Redesigning a minibinder for a MarR family regulator

The target was a DNA-binding MarR family transcriptional regulator from Actinomycetes: MAAKNLAAGPALIRAATAVTEHYERISSGLGLTMQQARLLFILHRRPTNMLGLGSALRLTKSTMTGVVARMESAGLVERVPDAADRRNFVVTPTDHGIKVAAEFERQLRTEVRRMLQVLDASERETLGVLLTAVIAGQDG

The starting design was a 67-residue minibinder: PSRKDRLFEAYLRMTGFIQEQYERAFAAIDAESDGEDAEERRRELERELQNQLGFVSAIFFLILFDD

Backbone model:
Amino acid sequence: MAAKNLAAGPALIRAATAVTEHYERISSGLGLTMQQARLLFILHRRPTNMLGLGSALRLTKSTMTGVVARMESAGLVERVPDAADRRNFVVTPTDHGIKVAAEFERQLRTEVRRMLQVLDASERETLGVLLTAVIAGQDG
Amino acid sequence: PSRKDRLFEAYLRMTGFIQEQYERAFAAIDAESDGEDAEERRRELERELQNQLGFVSAIFFLILFDD
């Protein structure tokens, strides 16, 4: 029997939905909301001060302060005085936060690789190029 | 900047745009109502925000984790 292929838009939605389900499940298993997992992942890659974090994520000061406080209370992040300007703070993962971020990434990477294993190397390369174009718009 | 750095910056811009749209909606709720009705509307709006951020993040993860 011939299989029916989805058009690109529905196929993208279906694939993104599958990854989102893994993302949600993995976050929950680590005791994180999806927002906390995302922020911890971002901070692990780029520790930044409160002003930079709010600007990069386009969060209001109130929202950002609340989320950071909850993550700090959970032992995931800490505020460290900015060496360049001691009146500012850098939000950076704690040792525990680093381990949680690494575990989140490892589990999610495993699921993504499993999803893509049906594709050969050339197909994965092509998919990566096409999805990057969708996300980035213009990529130099 | 590396290709991965440029991708990460694009991800932040895209999710930031989404976040900004929802922050305006949150502010509208806070300006027009309070109490239990406002809290329910905020919770619903927050769920929508997380779904949108999750969707964009999922696409980003597909690209990033195929290393």
């Amino acid at each position: 029997m011939a299989a029916k292929n989805l058009a690109a838009g529905p196929a993208l939605i279906r694939a993104a939905t599958a990854v989102t389900e893994h993302y949600e499940r993995i976050s929950s298993g680590l005791g994180l909301t999806m927002q906390q997992a995302r922020l911890l992942f971002i901070l692990h890659r780029r520790p930044t001060n409160m002003l930079g974090l709010g600007s990069a994520l386009r969060l209001t000061k109130s929202t950002m302060t609340g989320v950071v406080a909850r993550m700090e209370s959970a032992g995931l992040v800490e505020r460290v005085p900015d060496a360049a300007d001691r009146r500012n703070f850098v939000v950076t993962p704690t040792d525990h936060g680093i381990k949680v971020a690494a575990e989140f990434e490892r589990q999610l990477r495993t699921e993504v690789r499993r999803m893509l294993q049906v594709l050969d190397a050339s197909e994965r390369e092509t998919l990566g190029v096409l999805l990057t174009a969708v996300i980035a718009g213009q990529d130099g | 900047p590396s290709r991965k750095d440029r991708l990460f910056e694009a991800y932040l811009r895209m999710t930031g745009f989404i976040q900004e749209q929802y922050e305006r909606a949150f502010a509208a709720i806070d300006a027009e109502s309070d109490g239990e009705d406002a809290e329910e509307r905020r919770r619903e709006l927050e769920r929508e925000l997380q779904n949108q951020l999750g969707f964009v993040s999922a696409i980003f993860f597909l690209i990033l984790f195929d290393d």

The site was mostly helical. Binder helix 1 lay against target I42, I135 and the basic residues R45, R46 and R58. Binder helix 2 met a largely nonpolar surface that included target A16, V19, Y23, F41, F104, L108 and L131.

Every structure and effect on binding described here came from calculation, with nothing measured in the laboratory. Each trial was built on, and compared with, the best design so far, called the parent.

Trial 1. M14->L in helix 1 was predicted to be harmless. Methionine had rested on target I135, whereas leucine only grazed target Q138. Elsewhere, binder R13 gained a salt bridge to target D139, while binder F8 and L62 lost target R45 and L131, respectively. These changes may have balanced out, and the parent was kept.

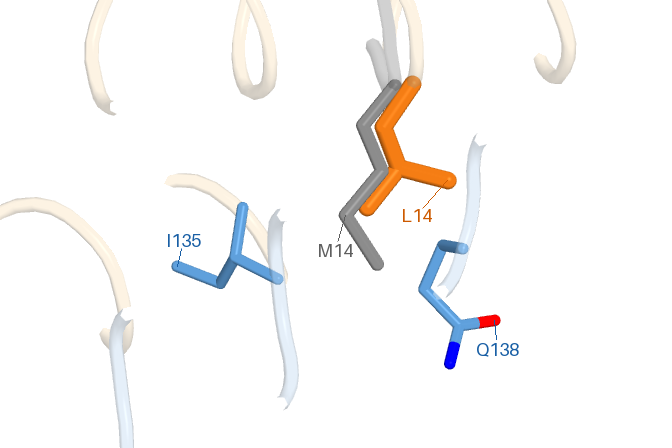
M14->L near target I135 and Q138, with the old side chain gray, the new one orange and target residues blue. Each close-up shows one of several predicted models, with close polar atoms joined by dashes; the text goes by what most predictions agree on, which may be fewer bonds.

Trial 2. L64->Y in helix 2 was computed to be favorable. Tyrosine kept leucine's contacts with target F41 and R45 and added a hydrogen bond to R45, while binder F8 also reached F41. A ring with a polar tip probably suited this mixed aromatic and charged patch. The variant became the parent.

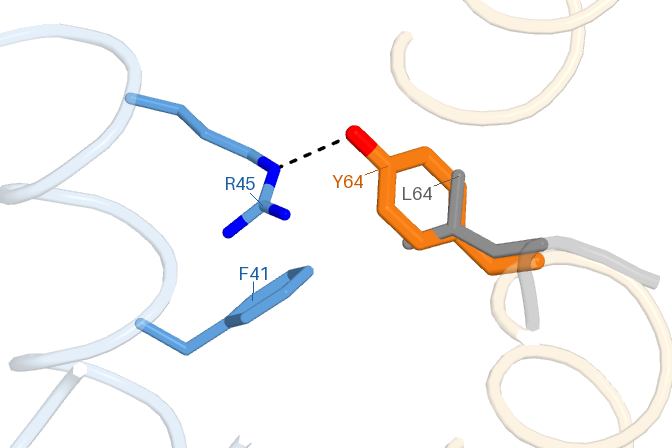
L64->Y beside target F41 and R45.

Trial 3. Together, L7->F, T15->K and F60->Y were predicted to be very harmful. In the parent, L7 had brushed target T132 and I135, T15 had brushed target R38, and F60 had leaned on target F41. The variant could not be placed reliably on the target. Lysine near R38 might have been repelled, but no single replacement could be blamed.

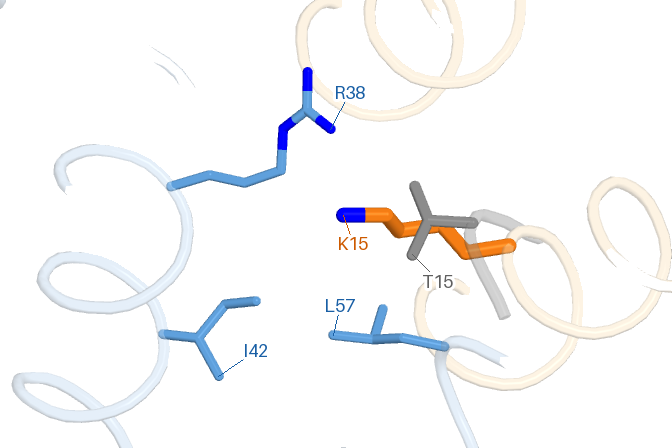
T15->K with target R38, I42 and L57.

Trial 4. F60->H in helix 2 was computed to be strongly unfavorable. Histidine still touched target F41, as phenylalanine had, although binder M14 lost target I135. The contacts explained little of so large a drop; perhaps the position tolerated a polar ring poorly.

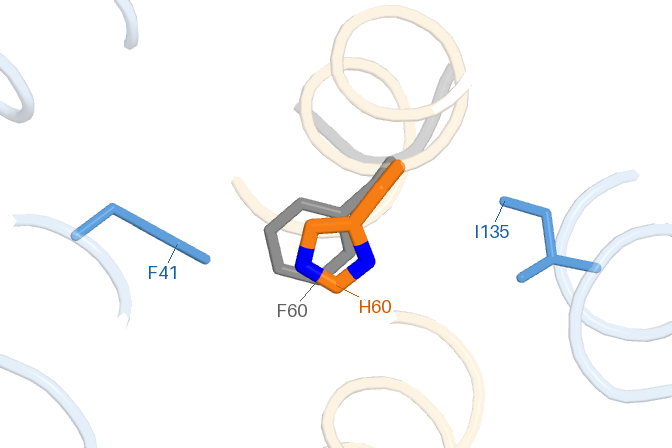
F60->H with target F41 and I135.

Trial 5. The prediction for Y64->Q was a large, harmful change. Glutamine gave up the ring's packing against target F41 and R45 and the hydrogen bond, barely reaching target R45 and R109. Binder L62 also lost target L116. A polar group alone apparently could not stand in for the nonpolar bulk of tyrosine or leucine.

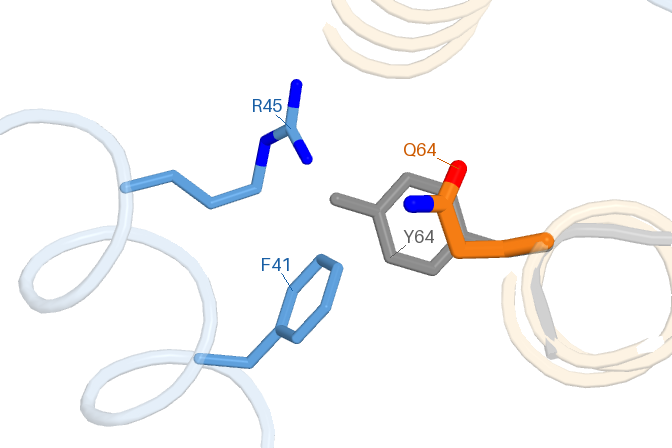
Y64->Q beside target F41 and R45.

Trial 6. F61->L in helix 2 was predicted to be severely harmful. Phenylalanine had nestled among target Y23, F41, F104 and L108, and with leucine no dependable binding arrangement emerged. This aromatic pocket seemed to require more than hydrophobic character.

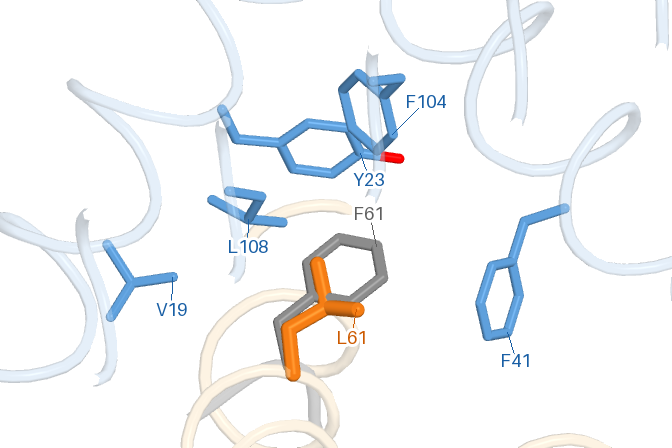
F61->L among target V19, Y23, F41, F104 and L108.

Trial 7. In helix 1, F8->H was computed to be highly unfavorable. Phenylalanine had spanned target F41, I42, R45 and R46, but histidine retained only R45. The smaller, more polar ring probably covered this surface less well.

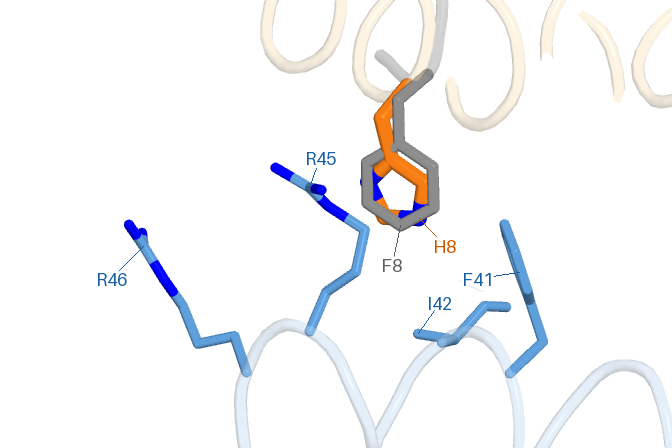
F8->H with target F41, I42, R45 and R46.

Trial 8. F65->Y, near the end of helix 2, was predicted to be very harmful. Tyrosine preserved the contacts with target E105, L108 and R109 but lost target F41 and V112. The added hydroxyl may have been hard to accommodate, shifting the ring away from those nonpolar partners.

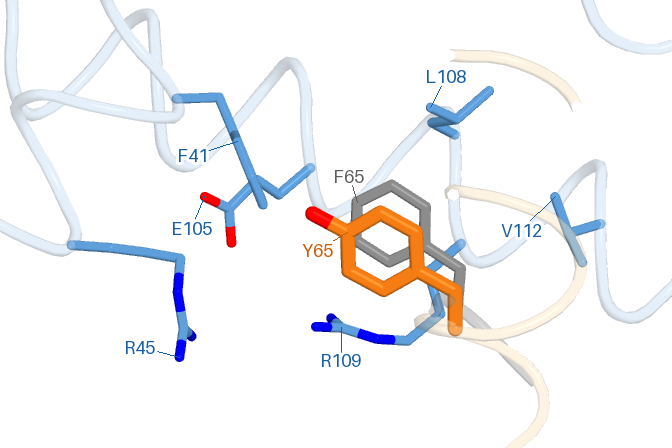
F65->Y among target F41, R45, E105, L108, R109 and V112.

Trial 9. The replacement F61->W was computed to be neutral. Tryptophan kept target Y23, F104 and L108 and exchanged target F41 for V19, while binder L62 and F65 lost target L116 and F41, respectively. The pocket appeared to accept a larger ring without rewarding it, so F61 stayed.

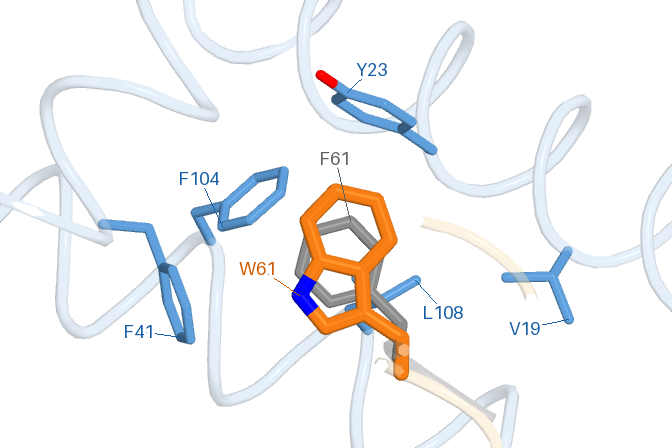
F61->W among target V19, Y23, F41, F104 and L108.

Trial 10. At the same position, F61->V was computed to be strongly unfavorable. Without the ring that had met target Y23, F41, F104 and L108, the complex could not be modelled with confidence. Taken with leucine and tryptophan, valine suggested a need for a large aromatic side chain.

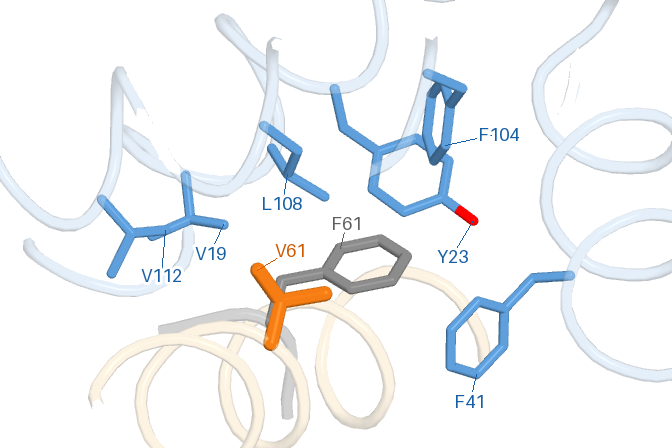
F61->V among target V19, Y23, F41, F104, L108 and V112.

Trial 11. F55->Y in helix 2 was predicted to be harmless. Tyrosine remained on target A16 and added packing and a hydrogen bond with target T17. The new bond may only have repaid the cost of taking the hydroxyl out of water. The parent kept F55.

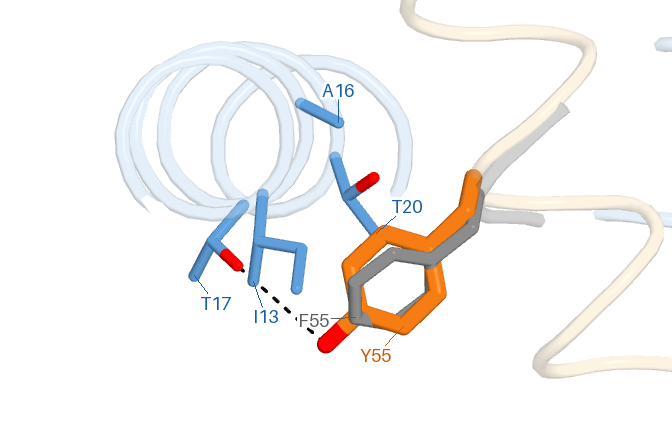
F55->Y near target I13, A16, T17 and T20.

Trial 12. For F8->Y, the computed effect was neutral. Tyrosine held target F41 and R45 but let go of I42 and R46. Set beside histidine, this suggested that a six-membered ring mattered more than keeping every contact. F8 was retained.

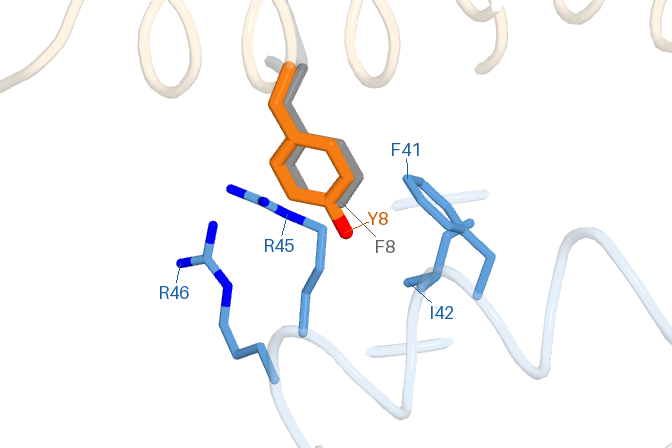
F8->Y with target F41, I42, R45 and R46.

Trial 13. L7->Y in helix 1 was predicted to be harmless. Leucine had only skimmed target T132 and I135, whereas tyrosine settled against T132. Binder I63 lost target I135, possibly cancelling that gain, and the replacement was not adopted.

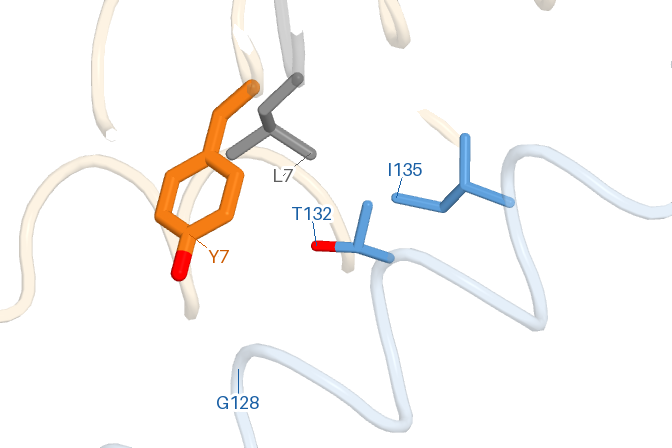
L7->Y near target G128, T132 and I135.

Trial 14. E20->W in helix 1 was computed to make little difference. Glutamate had no persistent target partner in this parent, while tryptophan lay against target R58. Contact with a flexible loop arginine was perhaps worth little, and E20 stayed.

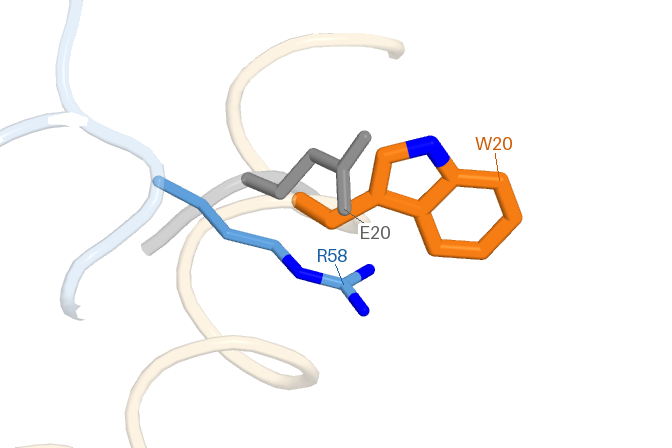
E20->W beside target R58.

Trial 15. Shortening an acidic side chain in helix 1, E9->D, was predicted to be harmless. Both residues formed a salt bridge with target R46, so the pairing seemed tolerant of length. The parent was unchanged.

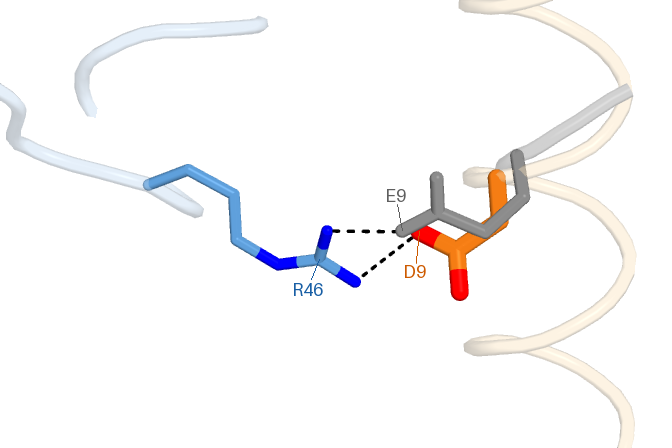
E9->D beside target R46.

Trial 16. G54->A in helix 2 was predicted to be helpful. Glycine had lightly touched target T20 and Y23, and alanine extended that faint contact to target M34. These contacts hardly explained the gain, which may have reflected alanine's greater preference for helices. A54 joined Y64 in the new parent.

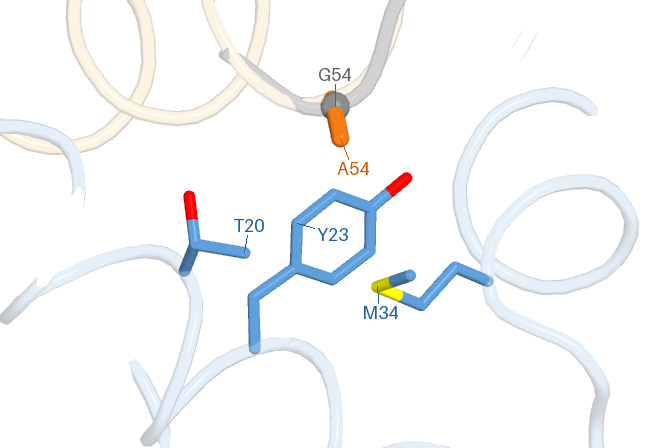
G54->A near target T20, Y23 and M34.

Trial 17. One helical turn along, A58->V was computed to be unfavorable. Valine kept target A16, V19 and T20 and added Y23, and binder Q19 gained target R58. However, binder A10 and Y11 lost target A136 and R38, respectively, and binder E23 lost a hydrogen bond to target T63. The branched side chain may have shifted the binder in a tight spot, and A58 was kept.

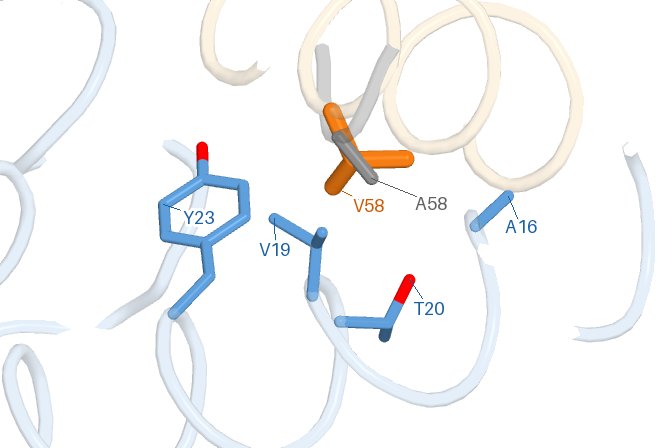
A58->V among target A16, V19, T20 and Y23.

Trial 18. Y11->D in helix 1 was predicted to be severely harmful. Tyrosine had rested against target R38, and the aspartate variant gave no trustworthy placement. Although aspartate can pair with arginine, its charge apparently could not replace the ring's reach and bulk.

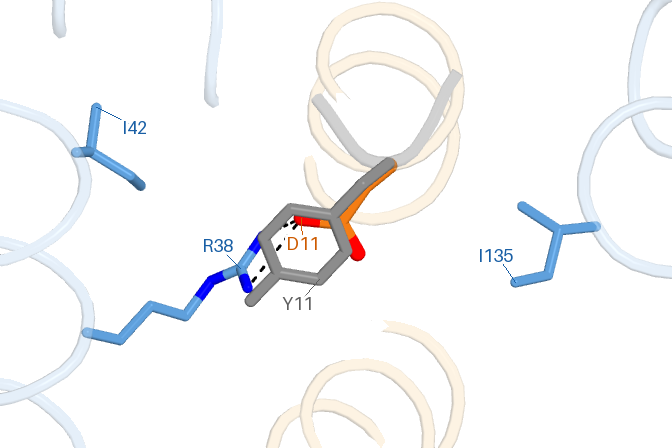
Y11->D with target R38, I42 and I135.

Trial 19. The combination of Q19->E, I63->A and D66->A was computed to be favorable. In helix 1, E19 kept target L59 and added a salt bridge to target R38. In helix 2, A63 still met target L131, while A66 lost the salt bridge to target R124 and only grazed L116, R124 and G128. Binder R3 gained packing with target G128 and V129 and a hydrogen bond to the G128 backbone. Binder F8, E23 and I59 lost target F41, T63 and L12, respectively. The new salt bridge may have contributed, but no replacement was tested alone, and all three were carried forward.

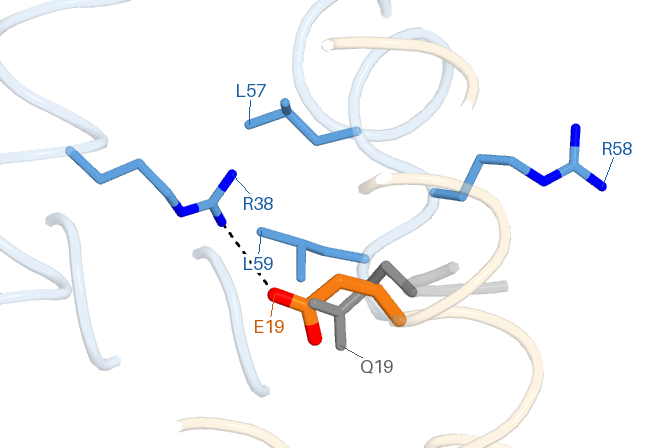
Q19->E near target R38, L57, R58 and L59.

The best design carried Q19->E, G54->A, I63->A, L64->Y and D66->A, and was predicted to bind far better than the start, with a confidently modelled interface: PSRKDRLFEAYLRMTGFIEEQYERAFAAIDAESDGEDAEERRRELERELQNQLAFVSAIFFLAYFAD

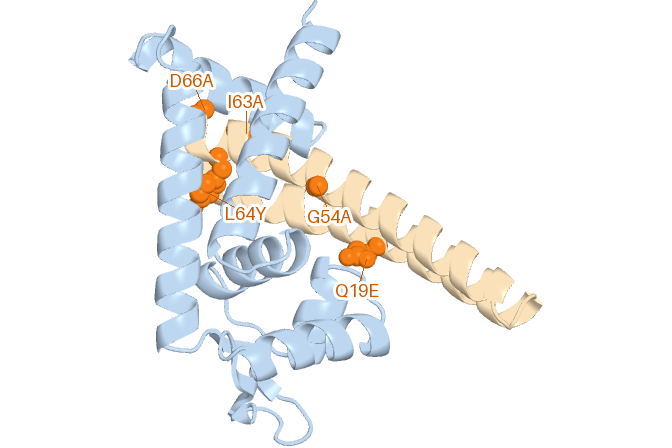
The final complex, with the target pale blue, the binder pale orange and side chains that differ from the start as orange spheres.

For this target, the predictions favored an interface carried by aromatic side chains. On binder helix 2, that meant phenylalanine at 60 against target F41, phenylalanine or tryptophan at 61 among target Y23, F104 and L108, tyrosine at 64 against target F41 and R45, and phenylalanine at 65 beside target L108 and V112. On helix 1, it meant phenylalanine or tyrosine at 8 near target R45, and tyrosine at 11 against target R38. Alanine was preferred over glycine at 54 and over valine at 58. Acidic binder residues at 9, 19 and 20 paired with target R46, R38 and R58, although the charge at 20 was dispensable and that at 19 was introduced only in combination.

The predictions argued against histidine at binder positions 8 and 60, aspartate at 11, smaller aliphatic residues at 61, glutamine at 64 and tyrosine at 65. Extra contacts at 7, 20 and 55 were tolerated but brought no computed gain.